Q: The target is a nitroreductase family protein, with this sequence: MKFEKVLEGRRSIRQYKVAPVDHDVLKKLIKAASLAPSWKNSQCPRWYVITNDQMLQELKENALPPANQAKVEKAPCLIVACFEEKLSGIGNEPGVYANEAGEGWSYFDLGLAVENLCLEAYRQGLGTLIMGIRNEDVIRSVLKIPPAQKIVAVIAAGYPDADPKMPPRRKIKETTVFFD

The starting minibinder is: QRRYTSSDIKIYRIAGILAKATGDSTVLDLAAEKGPRSEAFRRKLEASLRAALEAGMPPELVQELAEEAERELR

Folding the sequences together gives this model.
């Protein structure tokens, strides 16, 4: 599939078919995420991939609000996106952020990796949904995530049972200044 | 609790590839509704292989998917 078709075709999917996802496909999603650049190649993203039925049910019921639970009810996989603290954004002095963006560089790096993951999912015939409203404490407890990692998003993955239109995009002139 | 054999999961992966290539995902619906080993699913999978060839999937890839499907459905 041409790269342009993947960029244009990727969607947030809010209905999923009842179908499992091959573990080898999930590994390809994580591989694609790992190819994203990071600050000084610090590779701060951390991933928790869940296909166990009991854990999926617990996370959907207790870590997601009802509206998001409804959207991902049939999704066979959740992926929790985290970053390891104090890796990205560190300048020349150990432990010291290089600039005012500070920890924001960790969120930036994770965002690059998550988008790669979502693009590869689309290329594999899957849909995804990034969910930022989630119960951090439940996720940390269920998955035993170390305190040095920040939990950012829960990503559903599965075969789509919807074909949503591309949401509108602002014109380039509205968000861009060229200095010719 | 729904359980899938390793063979079933490979059949779903083949169906997913074909659904993407043809723009027709009903093959996945049949697998879920009738089972991935049902006659209805097998007929739809075979039709999806032919449709993928007509949609421009390389013939050698269609043949690889067909052979894998035959092995997993045995």
């Amino acid at each position: 599939m041409k790269f342009e078709k993947v960029l244009e075709g990727r969607r947030s999917i809010r209905q999923y078919k009842v179908a499992p996802v091959d573990h080898d496909v999930l590994k390809k999603l994580i591989k694609a995420a790992s190819l994203a650049p990071s600050w000084k190649n610090s590779q701060c993203p951390r991933w928790y991939v869940i296909t166990n039925d009991q854990m999926l049910q617990e996370l959907k019921e207790n870590a997601l609000p009802p509206a998001n639970q409804a959207k991902v009810e049939k999704a066979p996989c959740l992926i929790v996106a985290c970053f390891e603290e104090k890796l990205s954004g560190i300048g020349n002095e150990p432990g010291v952020y290089a600039n005012e963006a500070g920890e924001g560089w960790s969120y930036f790096d994770l965002g690059l990796a998550v988008e790669n993951l979502c693009l590869e999912a689309y290329r594999q015939g899957l849909g995804t949904l990034i969910m930022g409203i989630r119960n951090e404490d439940v996720i940390r407890s269920v998955l035993k995530i170390p305190p040095a990692q920040k939990i950012v998003a829960v990503i559903a993955a599965g075969y789509p049972d919807a074909d949503p239109k591309m949401p509108p995009r602002r014109k380039i002139k509205e968000t861009t200044v060229f200095f010719d | 609790q729904r359980r899938y054999t390793s063979s079933d999961i490979k059949i779903y992966r083949i169906a997913g590839i074909l659904a993407k290539a043809t723009g027709d995902s009903t093959v996945l619906d049949l697998a879920a509704e009738k089972g991935p080993r049902s006659e209805a699913f097998r007929r739809k999978l075979e039709a999806s292989l032919r449709a993928a060839l007509e949609a421009g999937m390389p013939p050698e890839l269609v043949q690889e998917l067909a052979e894998e499907a035959e092995r997993e459905l045995r």

A: Every structure and outcome here comes from computation, and none from measurement.

Q: Where does I9F stand relative to the starting sequence?

A: Behind it in predicted binding. Ile9, on the binder's first helix, rests against target Pro20 and Asp22. With phenylalanine there is no reliable pose, so a poor fit for the rigid ring is only an inference. The starting design remains the parent sequence.

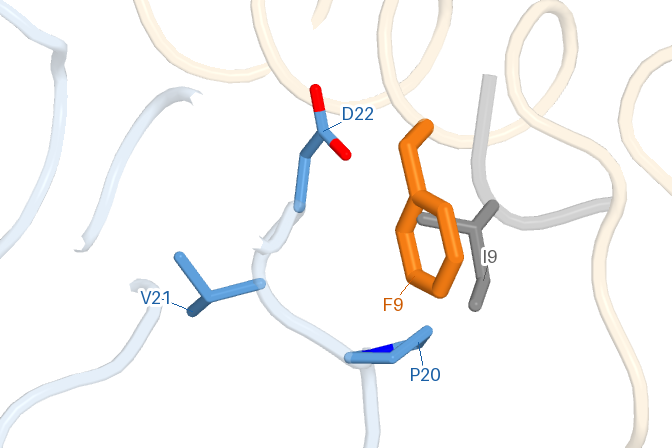
I9F, with the old side chain in gray, the new one in orange, and target Pro20, Val21 and Asp22 in blue. Throughout, dashed lines are the polar contacts of just the one model drawn; some don't hold up in repeat predictions, and the text doesn't count them.

Q: Does binding get worse or better with Y12G?

A: Worse, the prediction says. Binder Tyr12, a turn further along, covers target Ala19 and Pro20, and the glycine candidate cannot be placed with confidence. Glycine removes the ring and tends to loosen helices, and either could matter. Tyr12 stays.

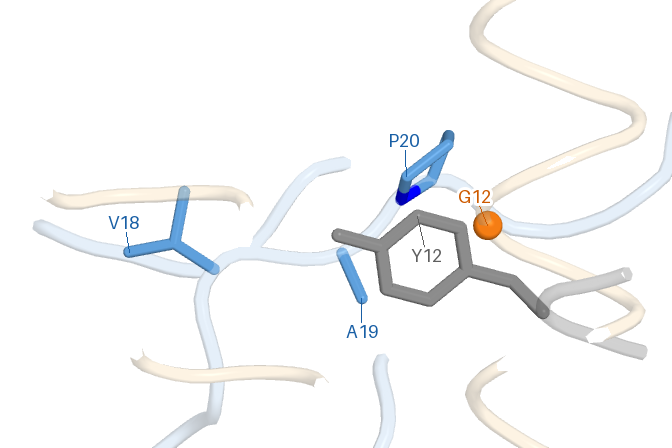
Y12G beside target Val18, Ala19 and Pro20.

Q: Does A32S reduce the binder's affinity?

A: No, predicted affinity stays about as it is. Ala32, on the binder's second helix, only grazes target Val18, whereas serine hydrogen-bonds to that residue's backbone. The bond may merely repay the cost of taking the hydroxyl out of water. The mutation is not kept.

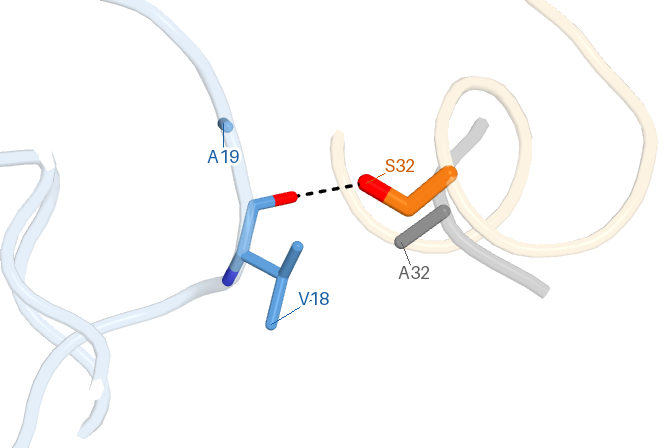
A32S beside target Val18 and Ala19.

Q: What is the net effect of K20N?

A: A large gain in predicted binding, making this candidate the parent sequence. Lys20, on the binder's first helix, lies against target Met1, Tyr122 and Gly125 and hydrogen-bonds with Tyr122. Asparagine gives up Met1, keeps the other packing and bonds to the backbones of target Tyr122 and Leu126, while its own backbone also bonds to Tyr122. A short, neutral amide plausibly suits this exposed backbone.

Other contacts shift too. Binder Tyr4 bonds to the backbone of target Val18, binder Tyr12 moves from target Pro20 to Tyr159, and binder Arg13 trades its packing and salt bridge with target Asp22 for a hydrogen bond to Gln124. The gain may reflect this whole rearrangement.

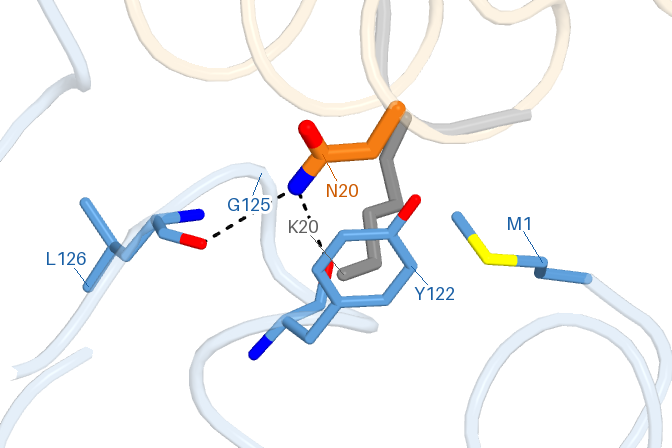
K20N, with the old binder laid onto the new pose, beside target Met1, Tyr122, Gly125 and Leu126.

Q: Choose one label for Y12F: beneficial, detrimental or neutral.

A: Beneficial, by a wide predicted margin, and it is carried forward. Either ring at binder position 12 sits against target Ala19 and Tyr159, and the only contact lost is the bond from binder Tyr4 to the backbone of target Val18. The contacts do not explain the gain, though the site may prefer a ring with no hydroxyl to bury.

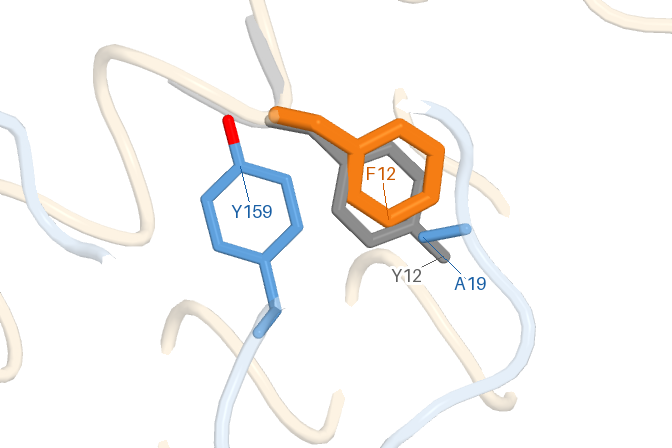
Y12F with target Ala19 and Tyr159.

Q: Where does R13K stand relative to the parent sequence?

A: About level in predicted binding. Binder Arg13 leans on target Val25, hydrogen-bonds to Gln124, bonds through its backbone to Tyr159 and sits near the like charge of Lys28. Lysine keeps the Val25 and Tyr159 contacts but loses both the Gln124 bond and the close approach to Lys28, while binder Lys10 gains a salt bridge to target Asp22. These changes may cancel out. Arg13 stays.

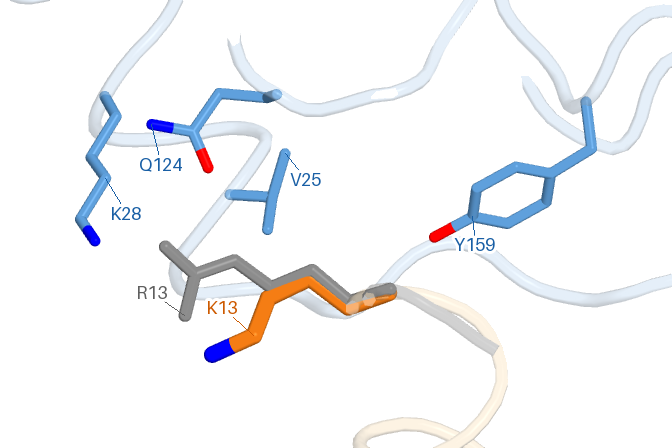
R13K among target Val25, Lys28, Gln124 and Tyr159.

Q: Is binding worse or better with D29A?

A: Worse, as modelled. Asp29, on the binder's second helix, forms a salt bridge with target Lys17, although it also lies near the negative target Asp161. Alanine hardly reaches Lys17, which suggests that the bridge is worth more than relief from that repulsion. Asp29 is retained.

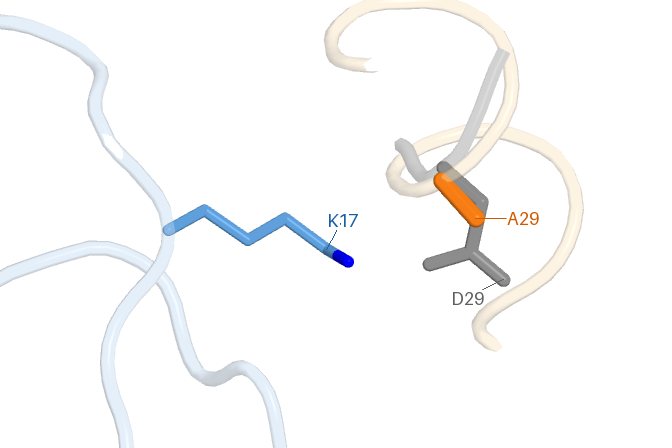
D29A next to target Lys17.

Q: Does R13I reduce affinity?

A: Yes, predicted affinity falls sharply, and the mutation is dropped. Where binder Arg13 engages target Val25, Gln124 and Tyr159, isoleucine yields no trustworthy pose to inspect. A branched, nonpolar side chain may be a poor substitute for a long, charged one at this partly polar site.

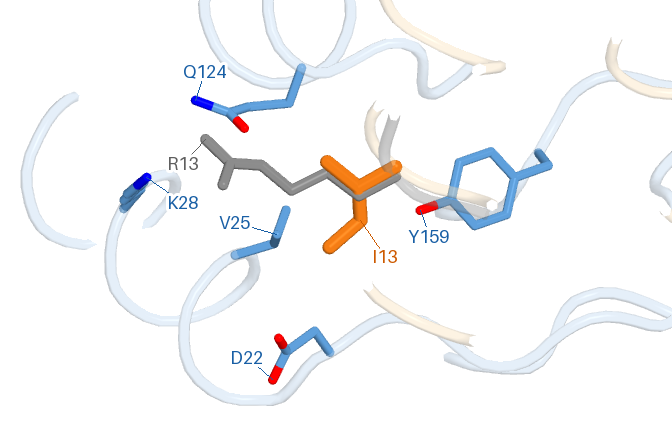
R13I with target Asp22, Val25, Lys28, Gln124 and Tyr159.

Q: What is the net effect of introducing D29Y?

A: A large loss in predicted binding, so the parent sequence stands. Tyrosine lacks the charge that pairs binder Asp29 with target Lys17, and it is much bulkier. Without a dependable pose, neither cause can be singled out.

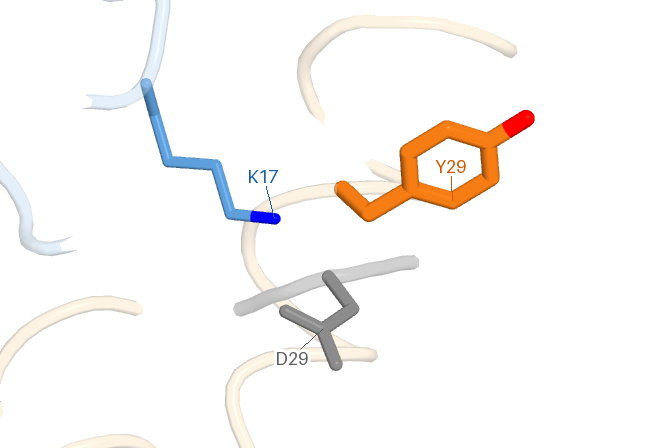
D29Y next to target Lys17.

Q: Is L61E beneficial, detrimental or neutral?

A: Beneficial in the prediction, and it joins the parent sequence. Leu61, on the binder's fourth helix, only brushes target Met1, while glutamate hydrogen-bonds to the Met1 backbone. A carboxylate probably makes better use of the polar groups at the start of the target chain than a hydrocarbon can.

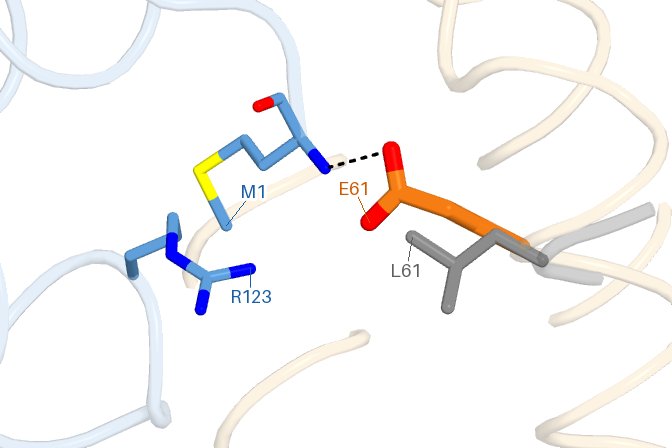
L61E with target Met1 and Arg123.

Q: Where does N20V stand against that parent sequence?

A: Far behind in predicted binding, so Asn20 stays. Valine touches target Met1, Tyr122 and Gly125, and its backbone bonds to target Lys5, but its side chain cannot reproduce the amide's bonds to the Tyr122 and Leu126 backbones. Binder Phe12 also slips from target Tyr159 to Pro20, and binder Arg13 loses its bonds to target Gln124 and Tyr159. The damage seems to spread along the helix.

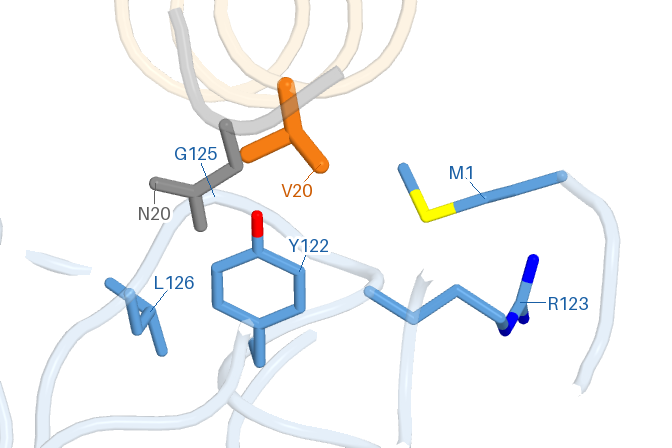
N20V among target Met1, Tyr122, Arg123, Gly125 and Leu126.

Q: With Glu61 now in the binder, does D29Y make binding worse or better?

A: Worse again, though the predicted loss is smaller than before, and it is not adopted. This time tyrosine can be placed, and it makes only glancing contact with target Lys17. The ring apparently offers little in exchange for the salt bridge.

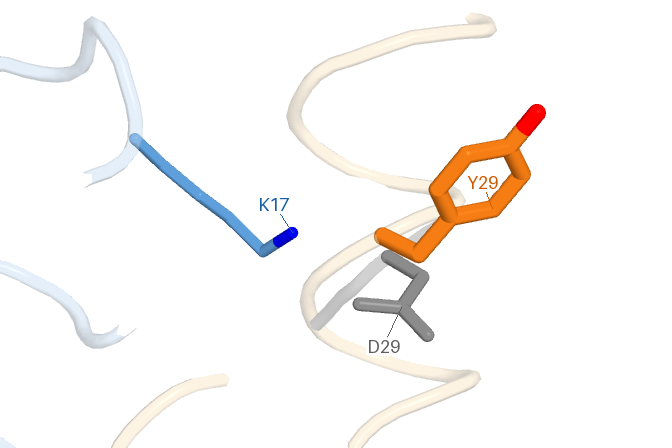
D29Y in the Glu61 binder, beside target Lys17.

Q: Does N20R reduce affinity?

A: Yes, it lowers predicted affinity and is set aside. Like asparagine, arginine bonds to the backbones of target Tyr122 and Leu126 and lies against Tyr122 and Gly125, and it adds contact with Met1. However, the bond from its own backbone to Tyr122 is missing. Binder Phe12 moves from target Tyr159 to Pro20 and binder Arg13 loses its bonds to target Gln124 and Tyr159, although binder Ser25 gains one to target Lys17. Side-chain bonding alone thus seems insufficient, and asparagine's short reach may be what seats the helix.

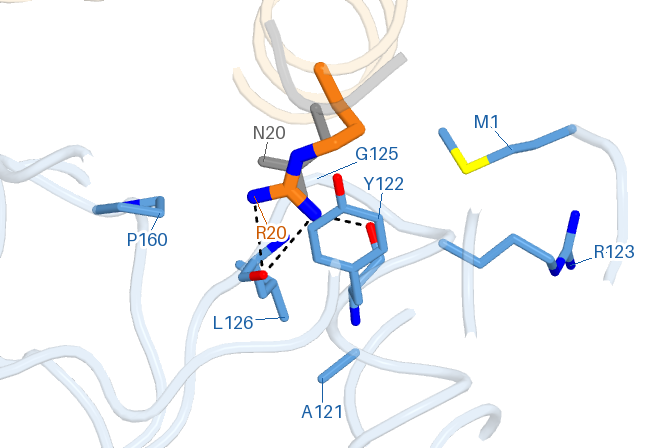
N20R with nearby target residues, including Met1, Tyr122, Gly125 and Leu126.

Q: What net effect does D29L have?

A: A large loss in computed binding. Leucine is roughly the shape of aspartate but uncharged, and it scarcely meets target Lys17. Together with the alanine and tyrosine candidates, this points to charge as the useful feature of binder Asp29, which stays.

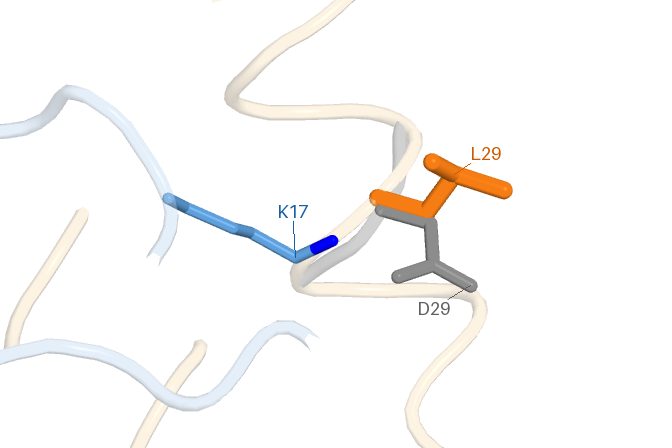
D29L next to target Lys17.

Q: Which label fits G56Y: beneficial, detrimental or neutral?

A: Detrimental, and strongly so in the prediction. Gly56 sits in a binder loop, just skimming target Lys2, and the tyrosine candidate has no convincing pose. So slight a contact does not explain the loss. The loop may need glycine's backbone freedom or lack room for a ring. Gly56 is kept.

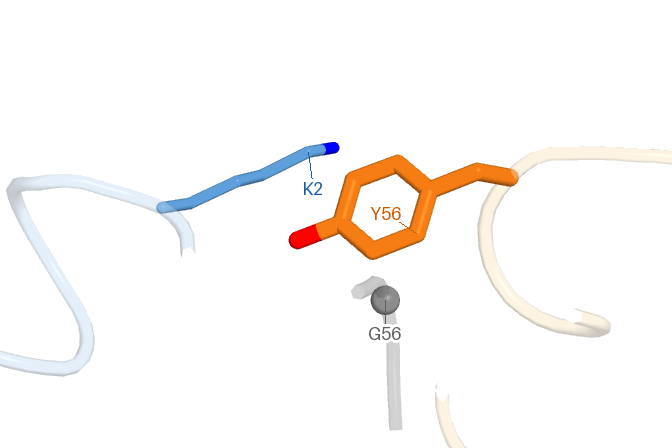
G56Y, with the candidate laid onto the earlier design's pose, beside target Lys2.

Q: Where does I9M stand relative to the parent sequence?

A: Roughly level in modelled binding, so Ile9 remains. Methionine covers the same target Pro20 and Asp22, and binder Ile17 picks up contact with target Gly125 to no evident benefit. A flexible aliphatic chain seems to be tolerated here more readily than phenylalanine's ring.

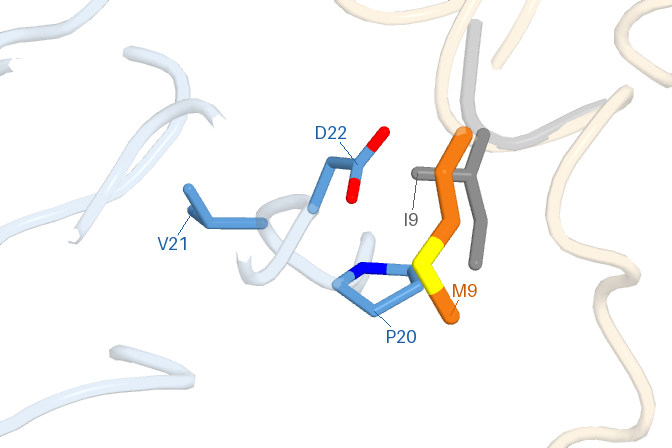
I9M beside target Pro20, Val21 and Asp22.

Q: Does binding get worse or better with R13L?

A: Much worse, by prediction, and Arg13 stays. Leucine keeps the packing against target Val25 and the backbone bond to target Tyr159 but loses the bond to Gln124, while binder Lys10 pairs with target Asp22. The lysine candidate shows the same pattern without the penalty, so these contacts do not explain the difference. With isoleucine also faring badly, the position appears to favor a long, positively charged side chain.

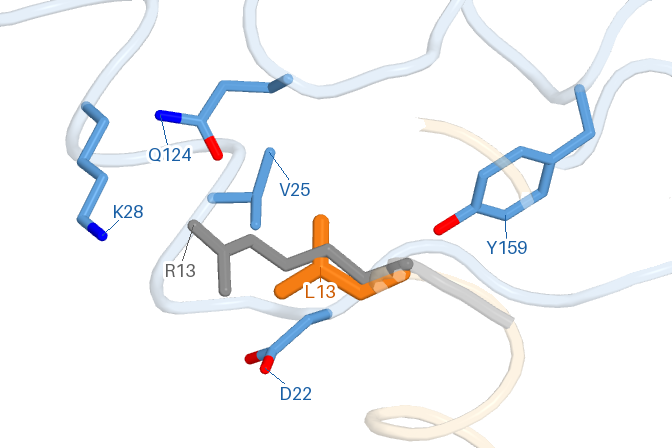
R13L with target Asp22, Val25, Lys28, Gln124 and Tyr159.

Q: Which sequence is best overall?

A: The one carrying K20N, Y12F and L61E. Its predicted binding is far better than that of the starting design, and its interface is modelled with confidence.

Its sequence is: QRRYTSSDIKIFRIAGILANATGDSTVLDLAAEKGPRSEAFRRKLEASLRAALEAGMPPEEVQELAEEAERELR

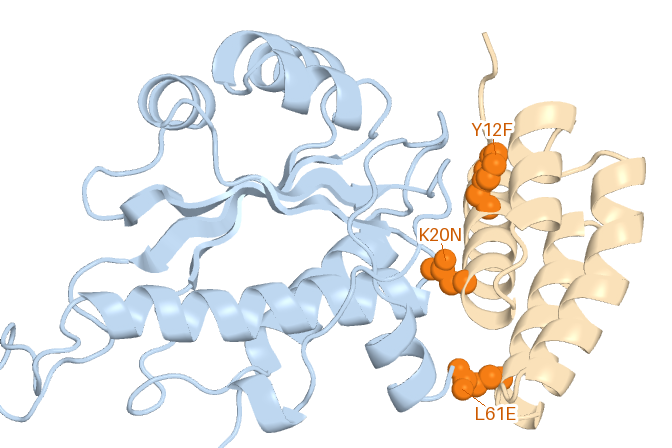
The whole final complex, with the target in pale blue, the binder in pale orange and the side chains changed by Y12F, K20N and L61E as orange spheres.

Q: What does this target want from a binder?

A: The predictions favor an interface built around the binder's first helix. At position 20 they prefer asparagine, whose short amide bonds to the backbones of target Tyr122 and Leu126. Position 12 does best with phenylalanine against target Ala19 and Tyr159, position 13 with arginine or lysine over target Val25, and position 9 with isoleucine or methionine against target Pro20 and Asp22. Beyond that helix, they favor acidic binder residues: Asp29 paired with target Lys17, and Glu61 bonded to the backbone of target Met1.

They argue against giving the binder phenylalanine at 9, glycine at 12, isoleucine or leucine at 13, valine or a long basic side chain at 20, an uncharged residue at 29, or tyrosine in place of the loop's Gly56. An extra hydrogen bond, as with serine at 32, need not improve predicted binding, so each side chain is best judged together with what happens to its neighbors' contacts.